Researcher: The target is a HicB-like antitoxin domain protein from a toxin-antitoxin system, and the binder is an antibody Fv.

Target sequence: MMFDIILEKEEDGYWSVHCPALKGCHSQGSSKEEAIENMKEAIELYLEVAHEKAMTLTNSQSGLSLVTIAV

Starting design: VH: QVQLQHSGGGLEQPGGSLRISCAASGFTVSKYGMSWVRQAPGKGLQWVSTILRGDGSTHYADSVRGRFTVSRDTSKNMVYLQMNSLRVEDTALYYCVKGWHALYFWGQGTLVTVSS VL: DIQMTQSPATLSVSPGETVTLSCRASQSIRYYLAWYRHKAGQAPMILVSGATLLMSGAPARFSGSGYGTEFTLTITSLQSEDFAVYYCLQYHGRSSTFGQGTKVEVK

Backbone model:
């Protein structure tokens, strides 16, 4: 699975990074390379949270099914 | 299931050294930032140190820089905090935490007491 | 060097009330802000990260808002497990700073 990320160098020399496909998924680092590594962690956490929310929704309502697919 | 098991806490004298450890299960420690946070008796939470995923860059609170070293052993899935030149103010419950940004999952903590 | 100031220091409330906790940063931390609930005898529990993202396991009655230097955590319909100490954490840059905490106690 591939994610596009957008890097921005801040005035203080730090790098901000976000993933446009994942609303609110942000990270940072003291270098471009560090920001990218931290972003991988942020994406994994974001997807874990999204999955758990989907599980909660489907467990709380009849007639809903959770299906996980690979693309 | 994610678990963080602490070990190595105890009593030391000022100027002494102690290593505390955190055994992780349910995830690979090198894929995440791993942090130490402490709470002195009657005080709030204080971030101590972090080791980042990937190449393992480390960061420290000013109060411990030069005295404490965070490290990990990927083959044993362990995180360590080596505490040197201990001071009475280092007395605290030390938490091992999965995450850098989201200090997301916390262990139960291990007590370190520094007194003469 | 970023200082985090929480207010109020203590809040006395009844179950079922809606409360708002505040956290102020000494300089902009953009959205790099997390909230924790810390019940006595337990490890802290993350509630919100990125100022607004409700985390896994955090009850839906919690919500966060803010950007820059001013942040709030709102708890609607306060439950018995919500009487605890709440901390904000800034994680902008290579160091992290907790606020001093807000104690939410039963009236």
């Amino acid at each position: 699975m591939m994610f596009d990320i957008i890097l921005e160098k801040e005035e203080d020399g730090y790098w901000s990074v976000h993933c446009p496909a994942l609303k609110g998924c942000h990270s940072q680092g003291s270098s471009k390379e560090e920001a990218i590594e931290n972003m991988k962690e942020a994406i994994e956490l974001y997807l874990e949270v999204a999955h758990e929310k989907a599980m909660t929704l489907t467990n709380s309502q009849s007639g809903l099914s959770l299906v996980t697919i690979a693309v | 299931q994610v678990q963080l098991q602490h070990s190595g806490g105890g009593l030391e004298q000022p100027g002494g050294s102690l290593r505390i450890s955190c055994a992780a299960s349910g995830f690979t420690v090198s894929k995440y930032g791993m942090s130490w946070v402490r709470q002195a008796p009657g005080k709030g939470l204080q971030w101590v140190s972090t080791i980042l995923r990937g190449d393992g860059s480390t960061h420290y609170a000013d109060s411990v820089r030069g005295r404490f070293t965070v490290s990990r052993d990927t083959s044993k899935n362990m995180v360590y905090l080596q505490m040197n030149s201990l001071r009475v103010e280092d007395t605290a419950l030390y938490y091992c935490v999965k995450g850098w940004h989201a200090l997301y999952f916390w262990g139960q903590g291990t007590l370190v007491t520094v007194s003469s | 060097d970023i200082q985090m100031t929480q207010s109020p220091a203590t809040l006395s409330v009844s179950p079922g009330e809606t409360v708002t906790l505040s956290c102020r940063a000494s300089q902009s931390i953009r959205y790099y802000l997390a909230w924790y609930r810390h019940k006595a005898g337990q490890a802290p529990m993350i509630l919100v990260s990125g100022a607004t993202l409700l985390m896994s396991g955090a009850p839906a009655r919690f919500s966060g808002s803010g950007y820059g230097t001013e942040f709030t955590l709102t708890i609607t319909s306060l439950q018995s497990e919500d009487f605890a100490v709440y901390y904000c954490l800034q994680y902008h840059g290579r160091s992290s700073t907790f606020g001093q905490g807000t104690k939410v106690e039963v009236k």

Where is the site?

Modeller: It spans a glutamate-rich helical stretch, from target Glu34 to Lys53, and neighbouring strands that include Glu10, Ser16 and His26 to Gln28. Binder residues are marked heavy or light and numbered sequentially along each chain, not by an antibody scheme. All structures and binding outcomes here are computed, and nothing is measured.

Researcher: Each variant is compared with the parent sequence, meaning the best design so far. What does light Tyr31→Gln in CDR-L1 do?

Modeller: The variant is about as likely to bind as its parent, by the model. Glutamine hydrogen-bonds to target His26 and rests against it, just as tyrosine does, while light Tyr32 adds contact with that histidine. The aromatic ring seems dispensable, but the parent stays.

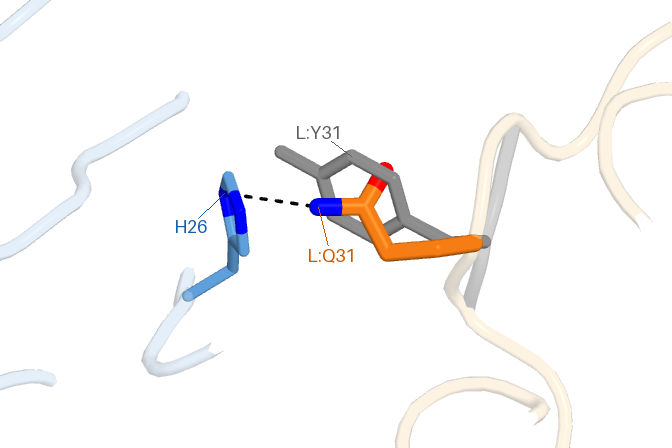
Light Tyr31→Gln beside target His26, with the old side chain gray, the new one orange and target residues blue. Here and below, any dashes link polar atoms that lie close in one sampled model; only those that persist from model to model count as bonds in the text.

Researcher: And heavy Tyr32→Arg, in CDR-H1?

Modeller: The predicted chance of binding hardly moves, so it is not adopted. Arginine keeps tyrosine's contact with target Glu41 and replaces a hydrogen bond to Glu44 with salt bridges to Glu44 and Glu48. However, heavy His101 loses its packing against target Gln28, and light Met55 against Leu45, which may offset the better charge match.

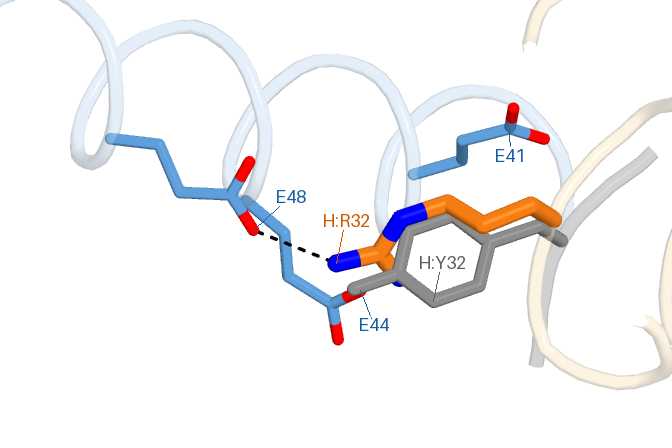
Heavy Tyr32→Arg with target Glu41, Glu44 and Glu48.

Researcher: What about heavy His101→Asn, in CDR-H3?

Modeller: By the model, this variant is more likely to bind, and it becomes the parent sequence. Histidine hydrogen-bonds to target Ser27 and leans on Gln28, whereas asparagine hydrogen-bonds to Gln28. Light Ser56 also gains contact with target Val49. A compact amide, able to donate and accept hydrogen bonds, may fit this polar strand better than a ring.

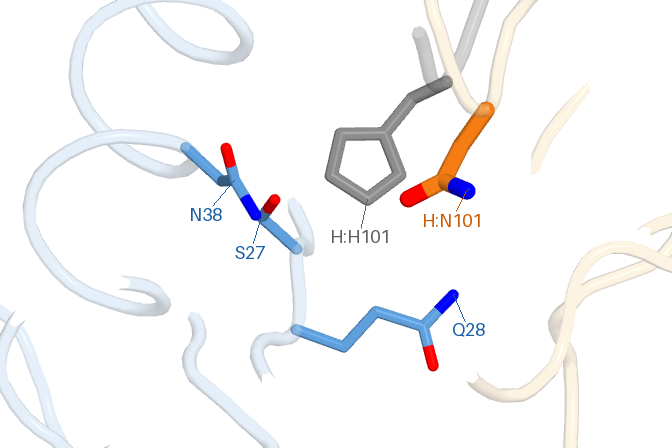
Heavy His101→Asn with target Ser27, Gln28 and Asn38.

Researcher: How does heavy Tyr32→Arg + light Tyr31→Gln fare on that parent?

Modeller: The model finds it more likely to bind, and both mutations carry forward. In this parent, heavy Tyr32 hydrogen-bonds to target Glu48; arginine forms salt bridges with Glu44 and Glu48 and still lies against Glu41. Light Gln31 adds a hydrogen bond to target His26, where tyrosine now only packs, though light Arg30 loses its bond to Ser16. Each mutation alone is neutral on the starting design, so the gain could come from either, from their pairing or from their new setting beside heavy Asn101.

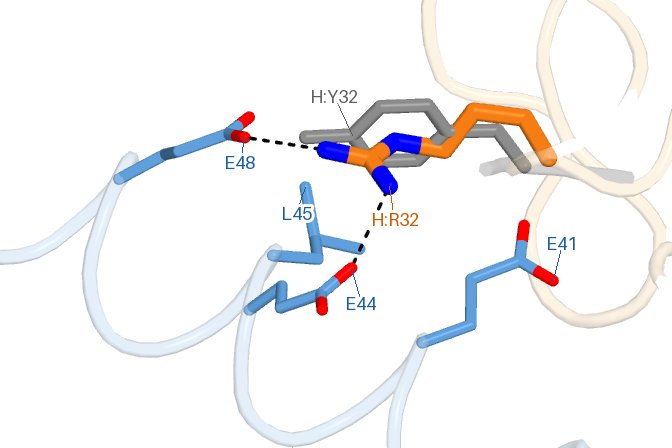
Heavy Tyr32→Arg with target Glu41, Glu44, Leu45 and Glu48.

Researcher: What happens with light Ser56→Thr, in CDR-L2?

Modeller: Binding becomes less likely in the prediction, so serine stays. Serine sits against target Val49 and Glu52 and hydrogen-bonds to the glutamate. Threonine keeps only the packing with Glu52, and light Leu53 loses touch with target Tyr46. The hydroxyl is still there, but the added methyl may stop it from pointing the right way.

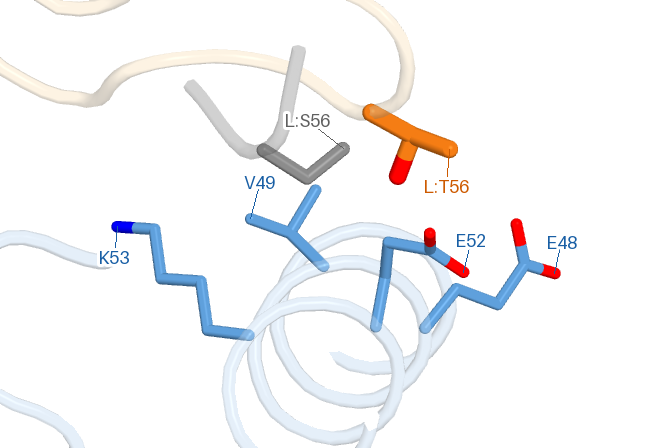
Light Ser56→Thr with target Glu48, Val49, Glu52 and Lys53.

Researcher: And light Gly93→Ser, in CDR-L3?

Modeller: That variant is far less likely to bind, by the model, and is dropped. Glycine's backbone hydrogen-bonds to target Gln28. With serine the complex cannot be placed reliably, so there are no new contacts to interpret. The loop may need glycine's lack of bulk, or backbone angles that other residues adopt poorly.

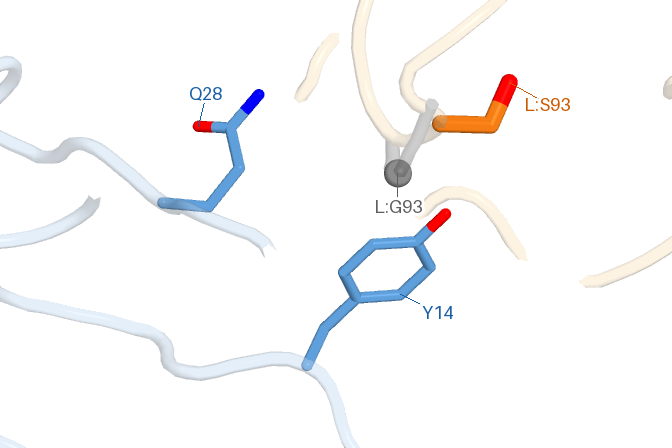
Light Gly93→Ser with target Tyr14 and Gln28.

Researcher: What does light Gly93→Glu give?

Modeller: The model again makes binding far less likely, and glycine remains. No dependable arrangement emerges to replace the one with the backbone bond to target Gln28. A negative charge could be unwelcome on this acidic target, but neutral serine also fares badly, so losing glycine is the simpler explanation.

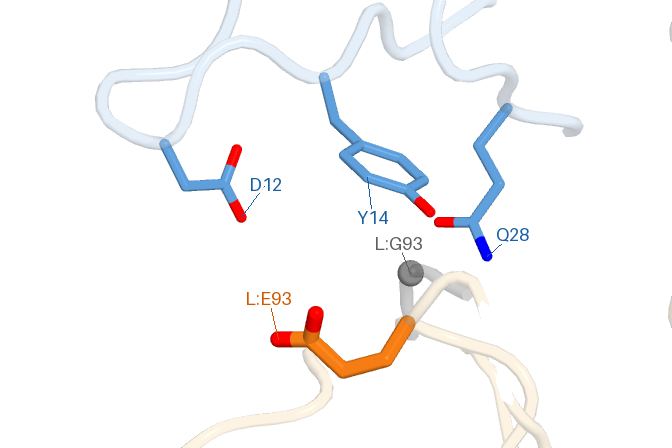
Light Gly93→Glu with target Asp12, Tyr14 and Gln28.

Researcher: How about heavy Gly33→Phe + heavy Ser57→Thr?

Modeller: The pair is predicted to be much less likely to bind and is set aside. In the parent, Gly33 in CDR-H1 makes a backbone hydrogen bond to target Glu41, while Ser57 in CDR-H2 only grazes Glu34. The variant's placement is too uncertain to read. A large ring where the backbone approaches the helix could cause crowding, but neither mutation is isolated.

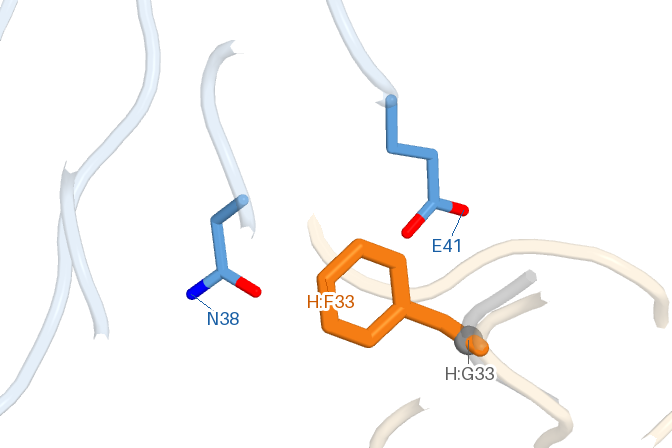
Heavy Gly33→Phe, with the variant laid onto the earlier design's pose, near target Asn38 and Glu41.

Researcher: What is the effect of heavy Arg53→Val, in CDR-H2?

Modeller: By the model, it leaves the antibody far less likely to bind, so arginine is kept. Arginine forms salt bridges with target Glu37 and Glu44 and lies along Glu41, all on one side of the helix. Valine just brushes Glu41. It presumably lacks both the reach and the charge that this acidic patch calls for.

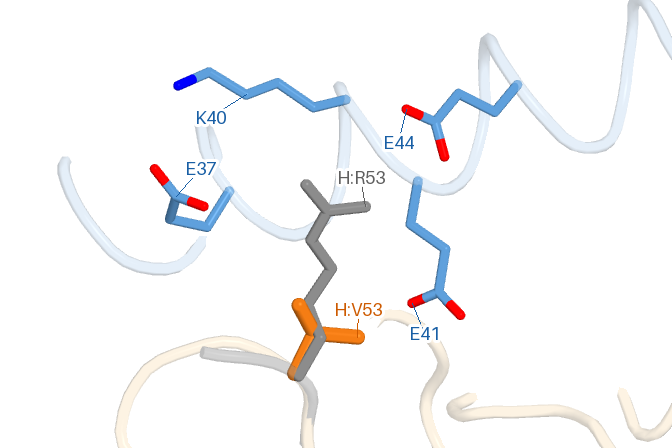
Heavy Arg53→Val with target Glu37, Lys40, Glu41 and Glu44.

Researcher: And light Ser56→Trp?

Modeller: The modelled likelihood of binding falls sharply, and the parent stands. Tryptophan touches target Val49 and Glu52 as serine does, but the hydrogen bond to Glu52 disappears. Threonine loses that bond too, suggesting that a small, well-placed donor matters here. The contacts alone do not explain why tryptophan costs so much more.

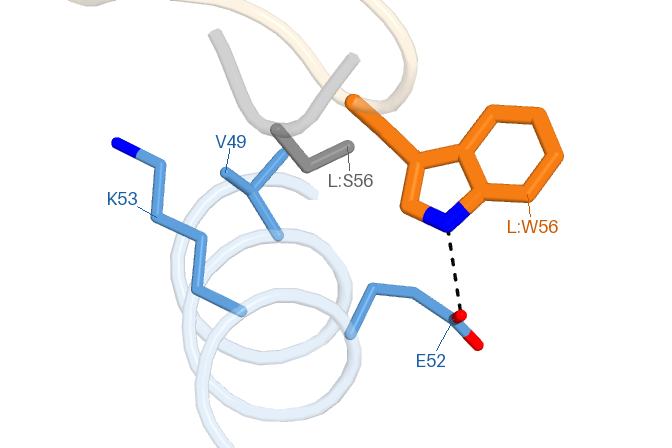
Light Ser56→Trp with target Val49, Glu52 and Lys53.

Researcher: What does heavy Lys31→Arg do in CDR-H1?

Modeller: The model rates the variant about equally likely to bind, so lysine stays. Lysine scarcely reaches target Glu44, whereas arginine makes a salt bridge with it. Heavy Arg32 and Arg53 already pair with that glutamate, which may leave little for another partner to add.

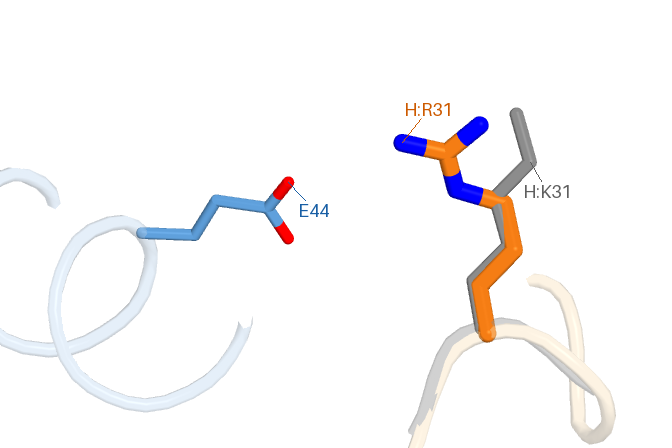
Heavy Lys31→Arg with target Glu44.

Researcher: What about light Gly93→Ile?

Modeller: It is much less likely to bind, according to the model, and is not kept. Isoleucine nestles against target Tyr14 and Gln28, and light Arg94 gains a hydrogen bond to Tyr14. But the backbone bond to Gln28 goes, as do the hydrogen bonds from light Tyr32 to target Ser16 and from light His92 to Glu10. Making room for a side chain appears to disturb the surrounding polar network.

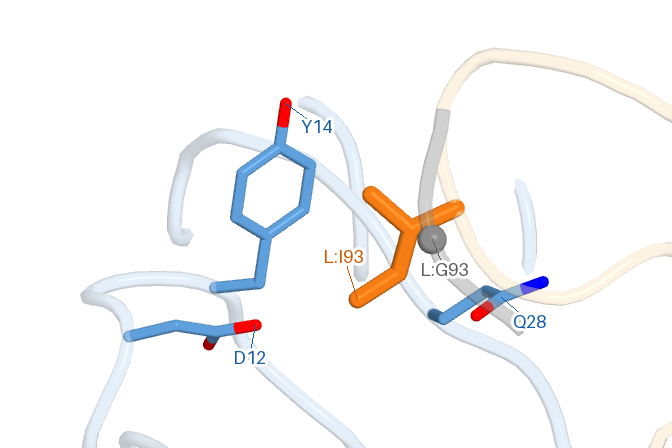
Light Gly93→Ile with target Asp12, Tyr14 and Gln28.

Researcher: And heavy Leu103→Pro, in CDR-H3?

Modeller: The prediction has this variant far more likely to bind, making it the new parent sequence. Neither leucine nor proline touches the target consistently. Elsewhere, heavy Asn101 trades the hydrogen bond it has by now to target Ser27 for one to the backbone of His26, and heavy Ser57 gains one to Glu34. Proline restricts the backbone, so it may hold the loop in a shape that suits the site, though that is an inference.

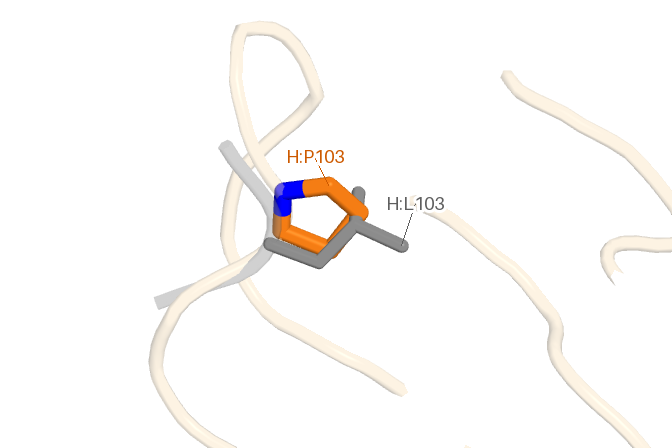
Heavy Leu103→Pro, with no target residue close enough to be drawn.

Researcher: How does heavy Leu52→Ser + light Gly93→Leu turn out?

Modeller: Binding is far less likely by the model, and neither mutation is retained. In the parent, heavy Leu52 in CDR-H2 rests against target Glu34 and light Gly93 bonds to Gln28 through its backbone. The variant yields no trustworthy complex. The other glycine replacements suggest that the light mutation could account for this, so the effect of heavy Ser52 remains unknown.

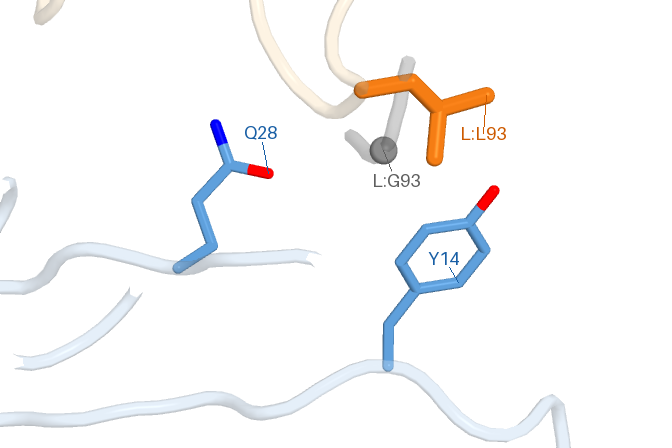
Light Gly93→Leu with target Tyr14 and Gln28.

Researcher: What happens with heavy Arg53→Tyr?

Modeller: This one is far less likely to bind in the model, so the parent is unchanged. Tyrosine touches and hydrogen-bonds to target Glu37, but gives up the salt bridges to Glu37 and Glu44 and the contact with Glu41. Heavy Ser57 loses its bond to target Glu34, although light Met55 gains contact with Leu45. Taken with valine, this suggests that positive charge matters here, and that length and a neutral donor are not enough.

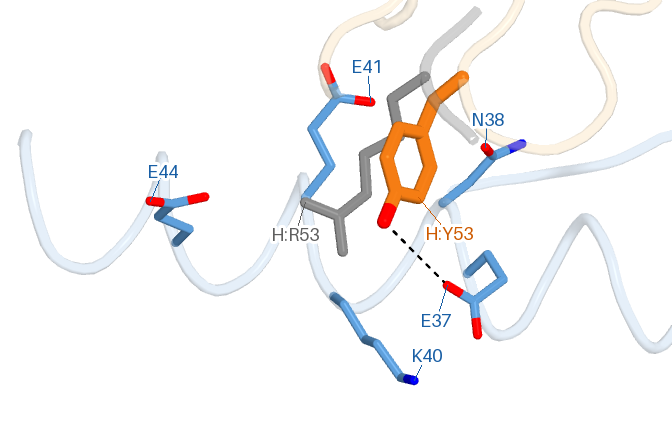
Heavy Arg53→Tyr with target Glu37, Asn38, Lys40, Glu41 and Glu44.

Researcher: And heavy Tyr104→Pro, in CDR-H3?

Modeller: The model judges it much less likely to bind, and tyrosine stays. Proline still touches target Leu45, but the antibody shifts on the target. Heavy Arg53 gains a salt bridge to Glu41, and heavy Lys98 reaches Leu45 and Glu48. Meanwhile heavy Leu52 and Ser57 lose target Glu34, and light Gln31 loses its hydrogen bond to His26. Removing the ring, or placing a second proline beside heavy Pro103, may reshape the loop.

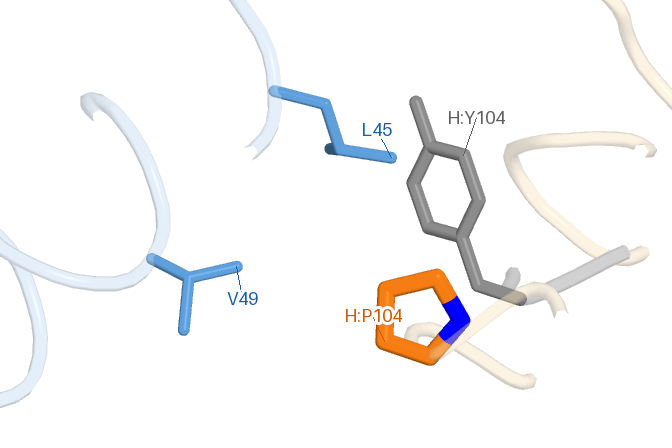
Heavy Tyr104→Pro with target Leu45 and Val49.

Researcher: Which design comes out best overall?

Modeller: The one carrying heavy Tyr32→Arg + heavy His101→Asn + heavy Leu103→Pro + light Tyr31→Gln. By the model, it is far more likely to bind than the start, and its interface is predicted with confidence.

Final design: VH: QVQLQHSGGGLEQPGGSLRISCAASGFTVSKRGMSWVRQAPGKGLQWVSTILRGDGSTHYADSVRGRFTVSRDTSKNMVYLQMNSLRVEDTALYYCVKGWNAPYFWGQGTLVTVSS VL: DIQMTQSPATLSVSPGETVTLSCRASQSIRQYLAWYRHKAGQAPMILVSGATLLMSGAPARFSGSGYGTEFTLTITSLQSEDFAVYYCLQYHGRSSTFGQGTKVEVK

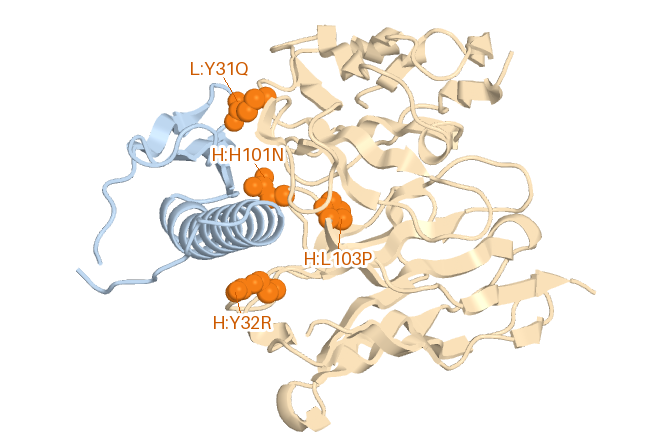
The whole final complex, with the target pale blue, the binder pale orange and side chains that differ from the start as orange spheres.

Researcher: So what does this target want from a binder?

Modeller: Along the acidic helix, the predictions favor long, positive side chains: heavy Arg53 above all, facing target Glu37 and Glu44, with heavy Arg32 alongside. Further along, they favor heavy Tyr104 against target Leu45 and a small hydrogen-bond donor, light Ser56, at Glu52.

On the strands they favor polar partners, with heavy Asn101 at target His26 and Gln28, and light Gly93 offering its backbone to Gln28. Light Gln31 also meets His26, though tyrosine does about as well in the starting design. Light Arg30, Tyr32 and His92 at target Glu10 and Ser16, and heavy Trp100 and Gly33 at Glu41, support the final interface but are never varied alone. Proline is favored at heavy 103, probably for loop shape.

The predictions argue against any side chain at light 93, added bulk at light 56, a neutral residue at heavy 53 and proline at heavy 104. They also give little reward for more charge aimed at target Glu44, which already has partners.